# Substitutions in a minibinder against an NFACT domain

Target, an NFACT RNA binding domain-containing protein from Erysipelotrichales: METYLTKENITIYVGKNNLQNDYLTFKMASRNDMWFHVKDMPGSHVVVHSEELNEYTIRLASKIAAYFSKGKHSSSVPVNYTQIKTLKKPQGAKPGQVILNHYSTIYIDPDDSFLNEINKID

Starting minibinder, 74 residues: MKTIILTEEQAEELQEVFEGRYAELTAELAAAKKAGDKKEVKRVSKEIDEVLQEFDDKFDGAKKDGVYHIKVPD

Co-folded model of the target and the binder:
Amino acid sequence: METYLTKENITIYVGKNNLQNDYLTFKMASRNDMWFHVKDMPGSHVVVHSEELNEYTIRLASKIAAYFSKGKHSSSVPVNYTQIKTLKKPQGAKPGQVILNHYSTIYIDPDDSFLNEINKID
Amino acid sequence: MKTIILTEEQAEELQEVFEGRYAELTAELAAAKKAGDKKEVKRVSKEIDEVLQEFDDKFDGAKKDGVYHIKVPD
């Protein structure tokens, strides 16, 4: 699991496999944290630990989600985001699967520019 | 360490073992939190981290040409 800190001291978590994604989303994250994931393709769950998200932070987390996804080499990748509390775990689902009922979508051109905006913490 | 080759079905069976252990540990974590047992929360959380790390170590980049290359102890 990757942990990043923004210049505003906002913590961002990134799951790197289905068990990490499940644990992050359903066991570790707070109810008001913001969850990010690419639309309709494999990718990391990205969780922002903040109750106050501005457009800059939303775009940053969305770029991270698009970068750590199957769409990494595409353009205009759709990224869904919502609060953790709106997510449901499907009955009988494998770890990392979610039911997404309420969300916003932002389109991102993935690149590695987010590395200039964050510090990795262990 | 040696590498064994698993079919997709065999790899799925191994993944289910990890998923089962993960489910046991997350249930133990929930019970420890409900009981307010901070020592048990710490112990179980460490076990979860170890399972997550071992799963990542075995399965990250393991699928090649329709089969899984899994590292195991000698």
């Amino acid at each position: 699991m990757e942990t990043y800190l923004t210049k505003e001291n906002i913590t961002i978590y990134v799951g790197k496999n289905n068990l990490q994604n499940d644990y992050l989303t359903f066991k570790m994250a707070s109810r008001n944290d913001m969850w990010f994931h690419v639309k309709d393709m494999p990718g990391s769950h990205v969780v922002v630990h903040s109750e106050e998200l501005n457009e800059y932070t939303i775009r940053l987390a969305s770029k991270i989600a698009a970068y750590f996804s199957k769409g990494k080499h595409s353009s205009s990748v759709p990224v869904n985001y919502t609060q953790i509390k709106t997510l449901k775990k499907p009955q009988g689902a494998k770890p990392g699967q979610v039911i997404l009922n309420h969300y916003s979508t932002i389109y991102i051109d993935p690149d590695d520019s987010f590395l200039n905006e964050i510090n990795k913490i262990d | 360490m040696k590498t064994i080759i698993l079919t997709e079905e065999q790899a799925e069976e191994l993944q289910e073992v990890f998923e089962g252990r993960y489910a046991e540990l997350t249930a133990e974590l929930a019970a420890a939190k409900k009981a307010g047992d901070k020592k048990e929360v710490k112990r179980v959380s460490k076990e979860i981290d170890e399972v997550l790390q071992e799963f990542d170590d075995k399965f990250d980049g393991a699928k090649k040409d329709g089969v899984y290359h899994i590292k195991v102890p000698d």

In the starting model, two binder helices lay against the target helix bearing Leu19, Gln20, Asp22, Tyr23 and Lys27. They also reached the target's nearby Asn17 and its loop around Lys94 and Pro95. All structures and binding effects reported here were computed rather than measured. Each mutant was made from, and compared with, the best design so far, termed the parent. Substitutions always refer to the binder.

## Helix 1 and the aromatic contacts

Glu12Gln with Glu19Asp was predicted to hinder binding. Binder Asp19 still packed against target Pro95, but neutral Gln12 only grazed target Lys94, with which Glu12 had formed a salt bridge. Losing that charge pair may have contributed.

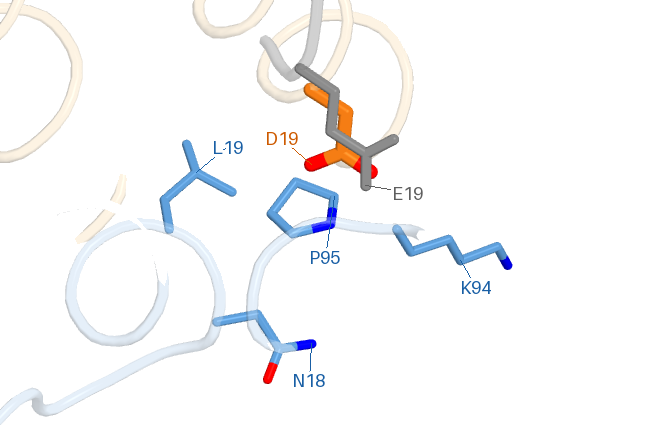
Glu19Asp near target Lys94 and Pro95, with the old side chain gray, the new one orange and target residues blue. Each close-up shows one of several predicted models, with close polar atoms joined by dashes; the text counts only contacts that most of the models share.

The Glu19Pro/Thr26Ala form was expected to grip the target far less tightly. The original helix 1 residues had rested on target Pro95 and Lys27, respectively, and the mutant could not be placed reliably. Proline may have distorted the helix.

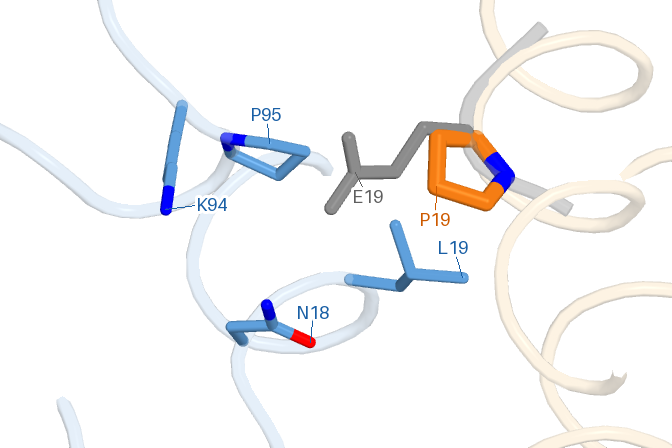
Glu19Pro near target Leu19 and Pro95.

Phe18Arg with Tyr22His gave much worse predicted binding and an uncertain pose. Binder Phe18 had only brushed target Leu19. Binder Tyr22, however, had packed against target Leu19, Asp22 and Tyr23 and hydrogen-bonded to Asp22 and the Tyr23 backbone, making it the likelier loss.

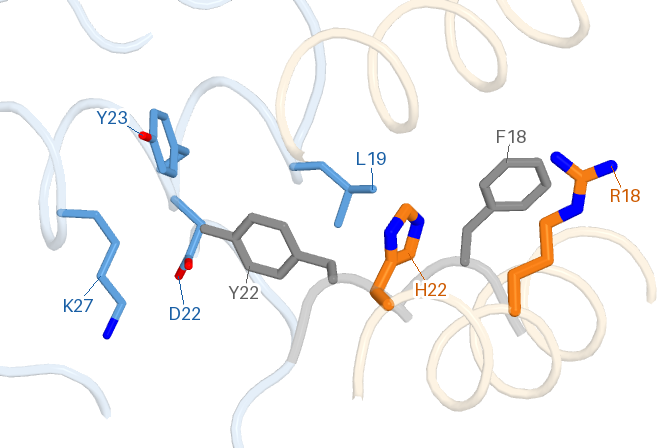
Tyr22His and Phe18Arg, overlaid on the parent pose, near target Leu19, Asp22 and Tyr23.

Modelling Glu19Arg with Phe55Thr suggested far poorer binding. The pair reversed a charge beside target Pro95 and removed the helix 2 ring covering target Asn17 and Leu19. No dependable pose emerged, and the two effects could not be separated.

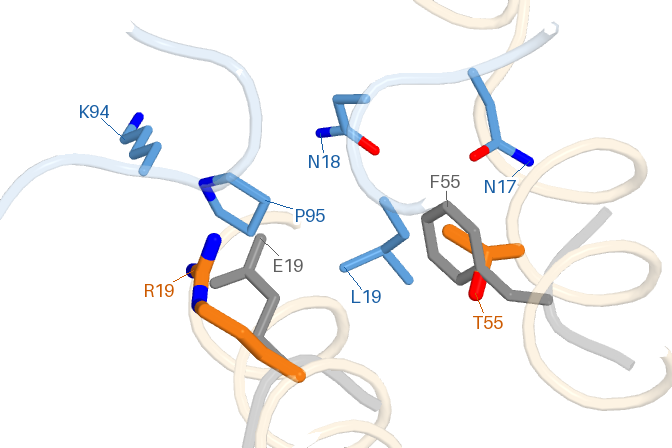
Glu19Arg and Phe55Thr near target Asn17, Leu19 and Pro95.

When Tyr22Thr and Phe55Met were introduced, the computed verdict was severe impairment. Both aromatic rings that had packed against target Leu19 were gone, and the model did not settle on a binding position.

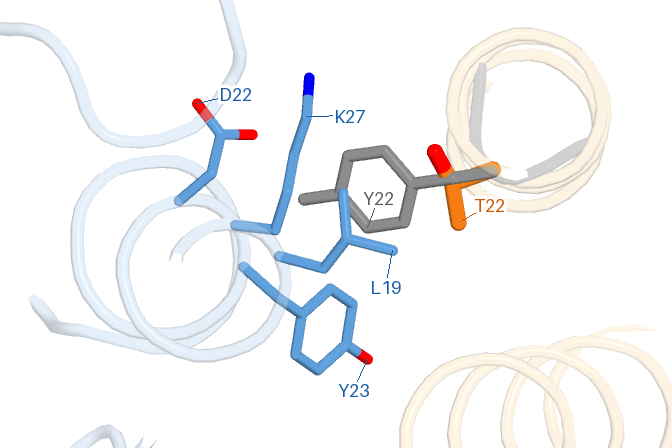
Tyr22Thr, overlaid on the parent pose, near target Leu19, Asp22 and Tyr23.

With Phe55Asn alone, predicted binding was reduced and the pose was unreliable. In this parent, a small amide apparently could not make up for the ring's packing on target Asn17 and Leu19.

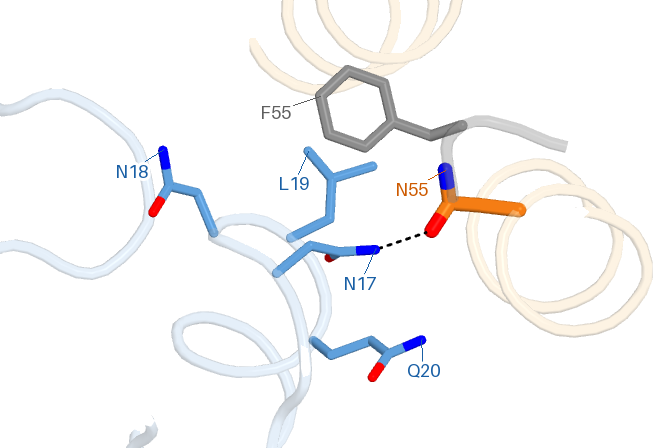
Phe55Asn near target Asn17 and Leu19.

## The two helices around target Asn17 and Leu19

Asp56Ser was predicted to help binding greatly, and the mutant became the parent. On helix 2, Asp56 had hydrogen-bonded to target Asn17, whereas serine only skimmed Asn17 and Gln20. Binder Asp60 took over the bond to Asn17, suggesting that a smaller, neutral residue allowed a better polar arrangement.

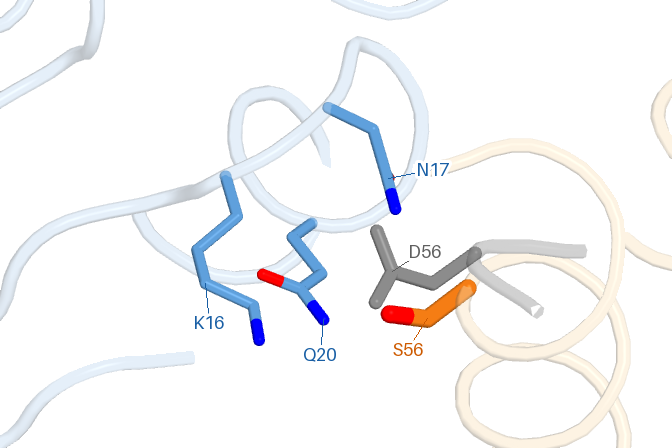
Asp56Ser near target Lys16, Asn17 and Gln20.

The Tyr22His form was expected to hold the target much less tightly, and it lacked a credible pose. Binder Tyr22 had by now added target Pro95 to its contacts. The shorter histidine probably could not reproduce both its packing and its hydrogen bonds.

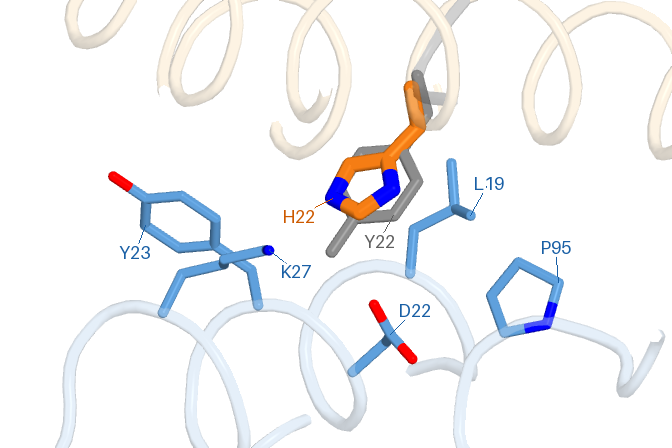
Tyr22His, overlaid on the parent pose, near target Asp22, Tyr23 and Pro95.

Gln15His with Phe55Asn was computed to bind far worse. On helix 1, where Gln15 had made no stable contact, histidine packed against target Asn17 and Leu19 and hydrogen-bonded to Asn18. Binder Asn55 traded ring packing for a bond to target Asn17. These and other gains were perhaps outweighed by losses, including binder Asp60's bond to Asn17 and packing on target Pro95 and Lys27.

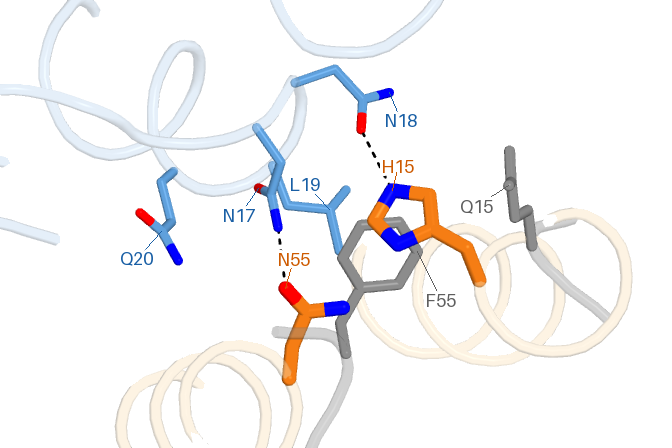
Phe55Asn and Gln15His near target Asn17, Asn18 and Leu19.

Modelling Gln15His with Leu52Ile suggested essentially unchanged binding, so the parent was retained. Binder His15 hardly reached target Asn18. On helix 2, Ile52 kept leucine's contact with target Tyr23 but not Leu19, while Ser56 gained hydrogen bonds to target Asn17 and Gln20. Gains and losses may have cancelled.

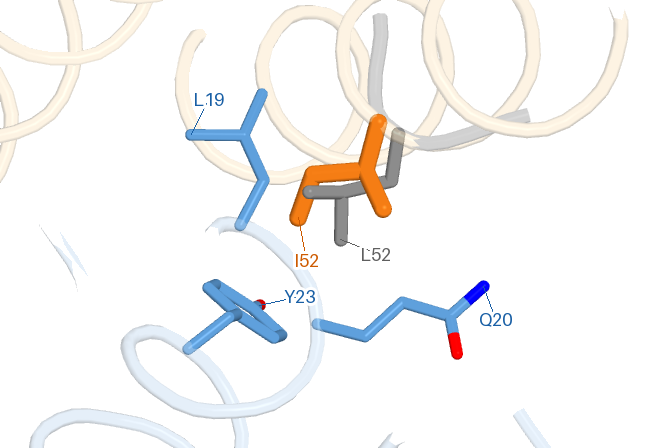
Leu52Ile near target Leu19, Gln20 and Tyr23.

For Leu52Ile with Lys58Leu, the prediction was improvement, and both were carried forward. Binder Ile52 packed against target Gln20 and Tyr23 rather than Leu19 and Tyr23, and Ser56 again bonded to Asn17 and Gln20. Neither residue at helix 2 position 58 made lasting target contact, so the contacts did not explain the difference from the preceding mutant.

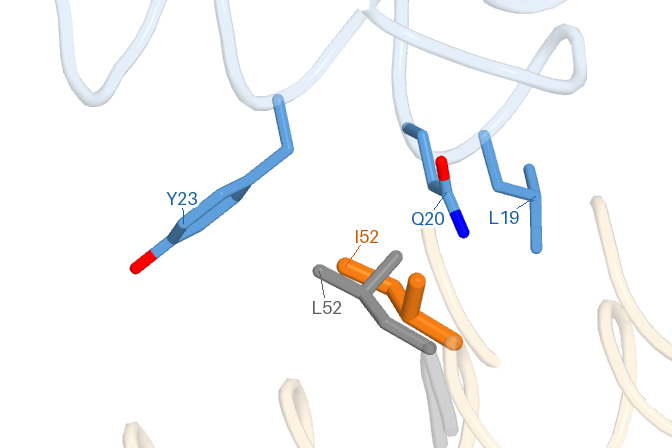
Leu52Ile beside target Leu19, Gln20 and Tyr23.

With Gln15His and Phe55Asn applied to this parent, predicted binding was enhanced, and both were kept. The binder shifted. Its His15 covered target Asn17 and Leu19, previously contacted by Phe55, and bonded to Asn18, while its Asn55 bonded to both Asn17 and Gln20. Helix 2 Ser45 and Ile48 engaged target Lys27 as helix 1 Thr26 released it. The same pair had fared badly earlier, so its benefit appeared to depend on Ile52, Leu58 or both.

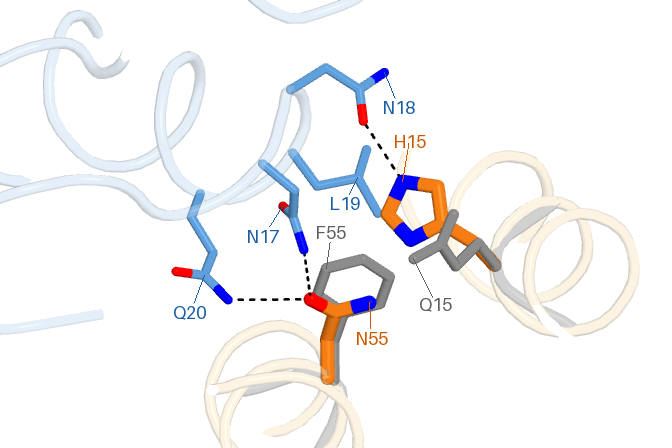
Phe55Asn and Gln15His near target Asn17, Asn18, Leu19 and Gln20, with the earlier binder overlaid on the new pose.

## The polar contacts and their neighbours

Asn55Gly with Asp60Met was predicted to hinder binding severely, leaving no reliable pose. Glycine removed the amide that bonded to target Asn17 and Gln20. Methionine replaced a loop aspartate that packed on target Lys16 and bonded to Gln20 and the Met1 backbone, despite lying near the like-charged Glu2.

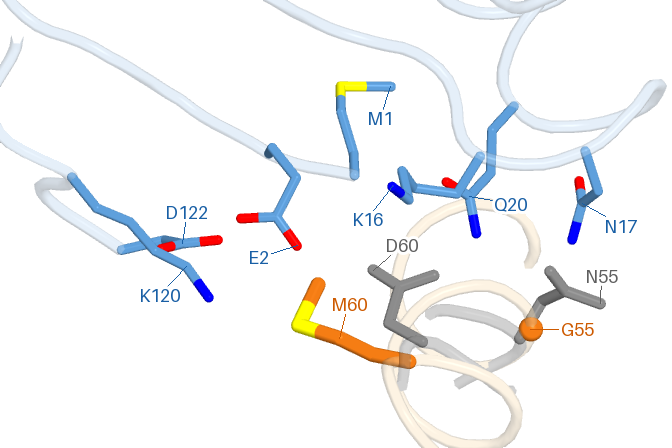
Asp60Met and Asn55Gly, overlaid on the parent pose, near target Met1, Lys16, Asn17 and Gln20.

The Glu19Phe form was expected to grip far less tightly. Binder Glu19 had hydrogen-bonded to target Asn18 and packed on Leu19, whereas the ring lay against Asn18 and Pro95. Binder Asp49 also lost its salt bridge to target Lys27. The new packing apparently did not compensate for the polar losses.

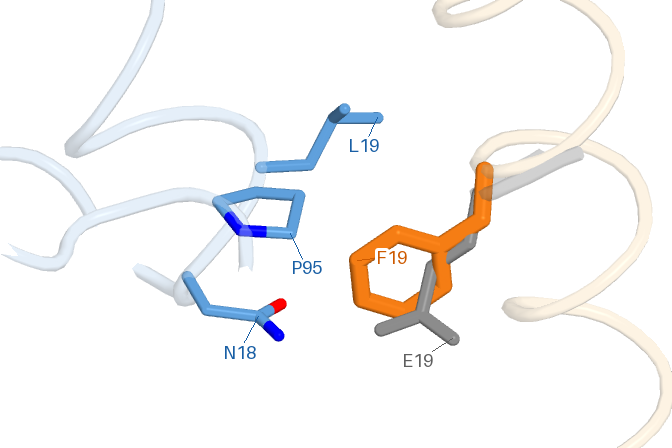
Glu19Phe near target Asn18, Leu19 and Pro95.

Ser56Ala with Asp60Glu gave much worse computed binding. Both original residues had bonded to the target Met1 backbone, and neither replacement did, although Glu60 still bonded to target Gln20. The missing hydroxyl, the longer acid or both may have loosened this end of the interface.

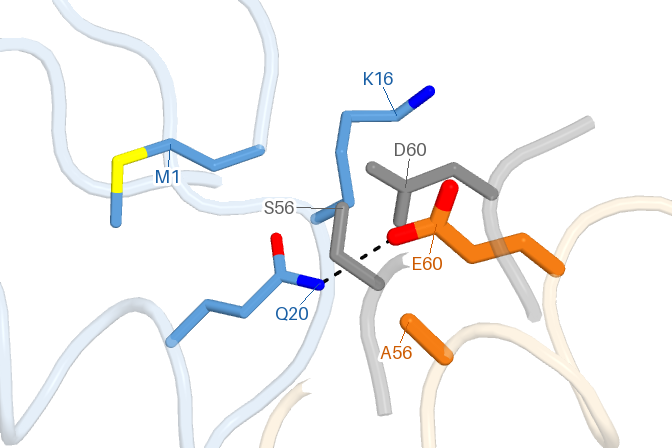
Asp60Glu and Ser56Ala near target Met1, Lys16 and Gln20.

Modelling Ile52Glu with Asp60Ser suggested far poorer binding, with no trustworthy pose. A charge replaced the nonpolar residue against target Leu19 and Tyr23, and the loop lost its well-connected carboxylate. Either could have been responsible.

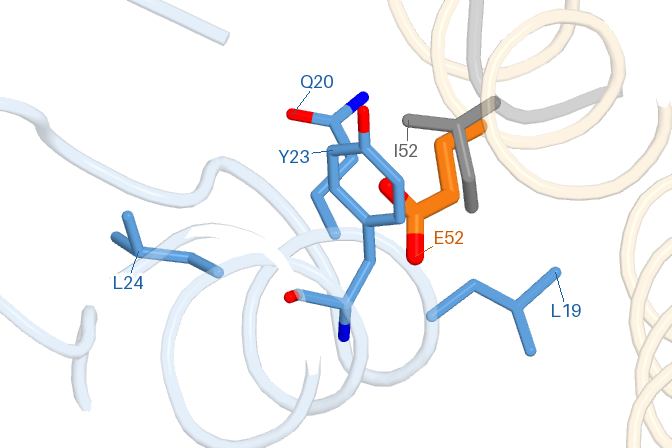
Ile52Glu, overlaid on the parent pose, near target Leu19 and Tyr23.

When Asn55Thr was introduced, the computed verdict was a large impairment. The shorter, branched side chain packed on target Leu19 instead of bonding to Asn17 and Gln20. Binder His15 also lost its hold on target Asn17, Asn18 and Leu19, suggesting that the two binder positions were coupled.

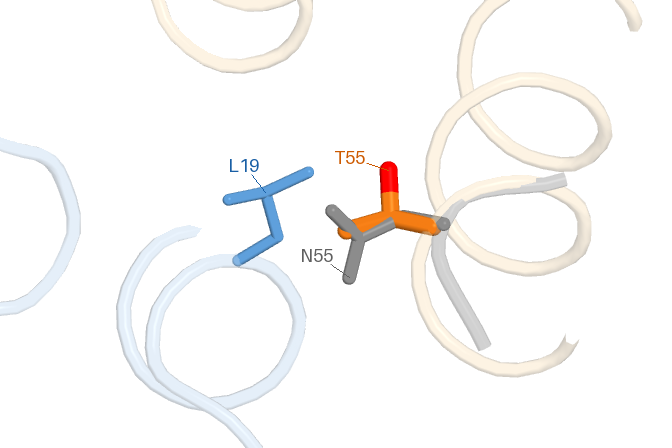
Asn55Thr near target Leu19, with the parent overlaid on the mutant's pose.

With Asn55Leu and Asp60Asn, predicted binding was sharply reduced. The pose moved, and binder Leu55 packed on target Asn17 and Leu19 in place of His15, without asparagine's hydrogen bonds. Binder Asn60 kept none of aspartate's steady contacts, which may have added to the loss.

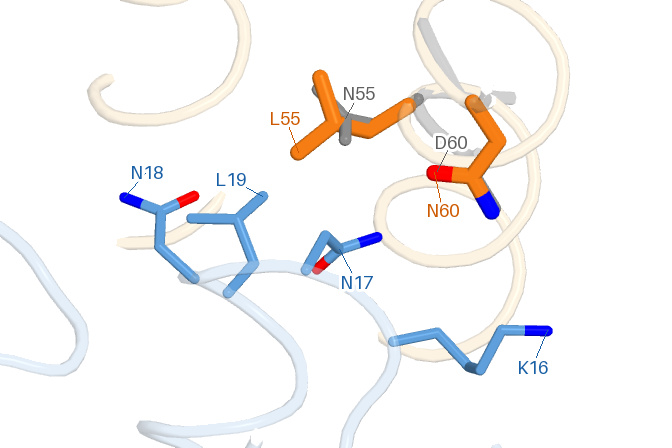
Asn55Leu and Asp60Asn near target Lys16, Asn17 and Leu19, with the parent overlaid on the mutant's pose.

Asn55Gln was predicted to hinder binding greatly. The longer amide bonded to target Asn18 rather than Asn17 and Gln20, and packed on Leu19. The binder shifted and its His15 again lost its contacts, so side-chain length appeared to matter as well as polarity.

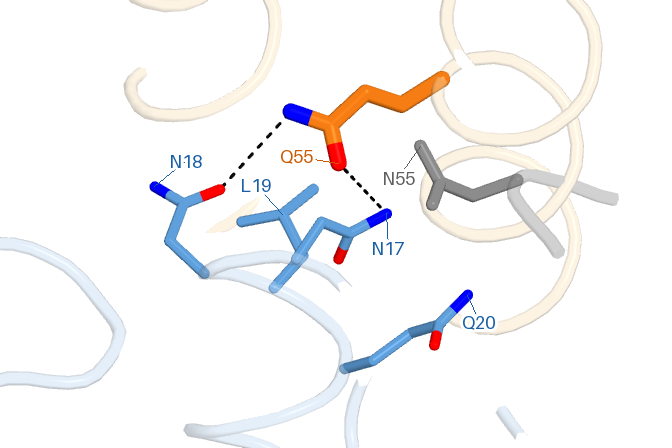
Asn55Gln near target Asn17, Asn18, Leu19 and Gln20.

## The complete interface

The best design combined Gln15His, Leu52Ile, Phe55Asn, Asp56Ser and Lys58Leu. Its interface was modelled with confidence, and its predicted binding was far better than at the start.

Final sequence: MKTIILTEEQAEELHEVFEGRYAELTAELAAAKKAGDKKEVKRVSKEIDEVIQENSDLFDGAKKDGVYHIKVPD

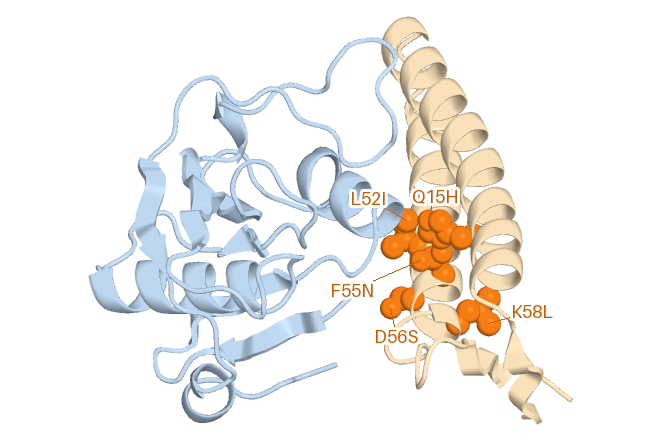
The final complex, with the target pale blue, the binder pale orange and side chains that differ from the start as orange spheres.

Along the target helix, the predictions favored tyrosine at binder position 22, packing against Leu19 and hydrogen-bonding to Asp22 and the Tyr23 backbone. Nonpolar binder Ile48 and Ile52 covered target Tyr23, while Ser45 and Asp49 supplied polar partners for target Lys27.

Around target Asn17, Asn18 and Gln20, the predictions favored closely fitted polar side chains: binder His15 with Asn55, though only with Ile52 and Leu58 present, and Glu19. Binder Ser56 was preferred to aspartate and, with Asp60, reached the target Met1 backbone.

The models argued against histidine at binder position 22, phenylalanine at 19, and threonine or glutamine in place of Asn55. Replacing Asp60 or putting a charge at 52 was also disfavored, although those substitutions were tested only alongside others.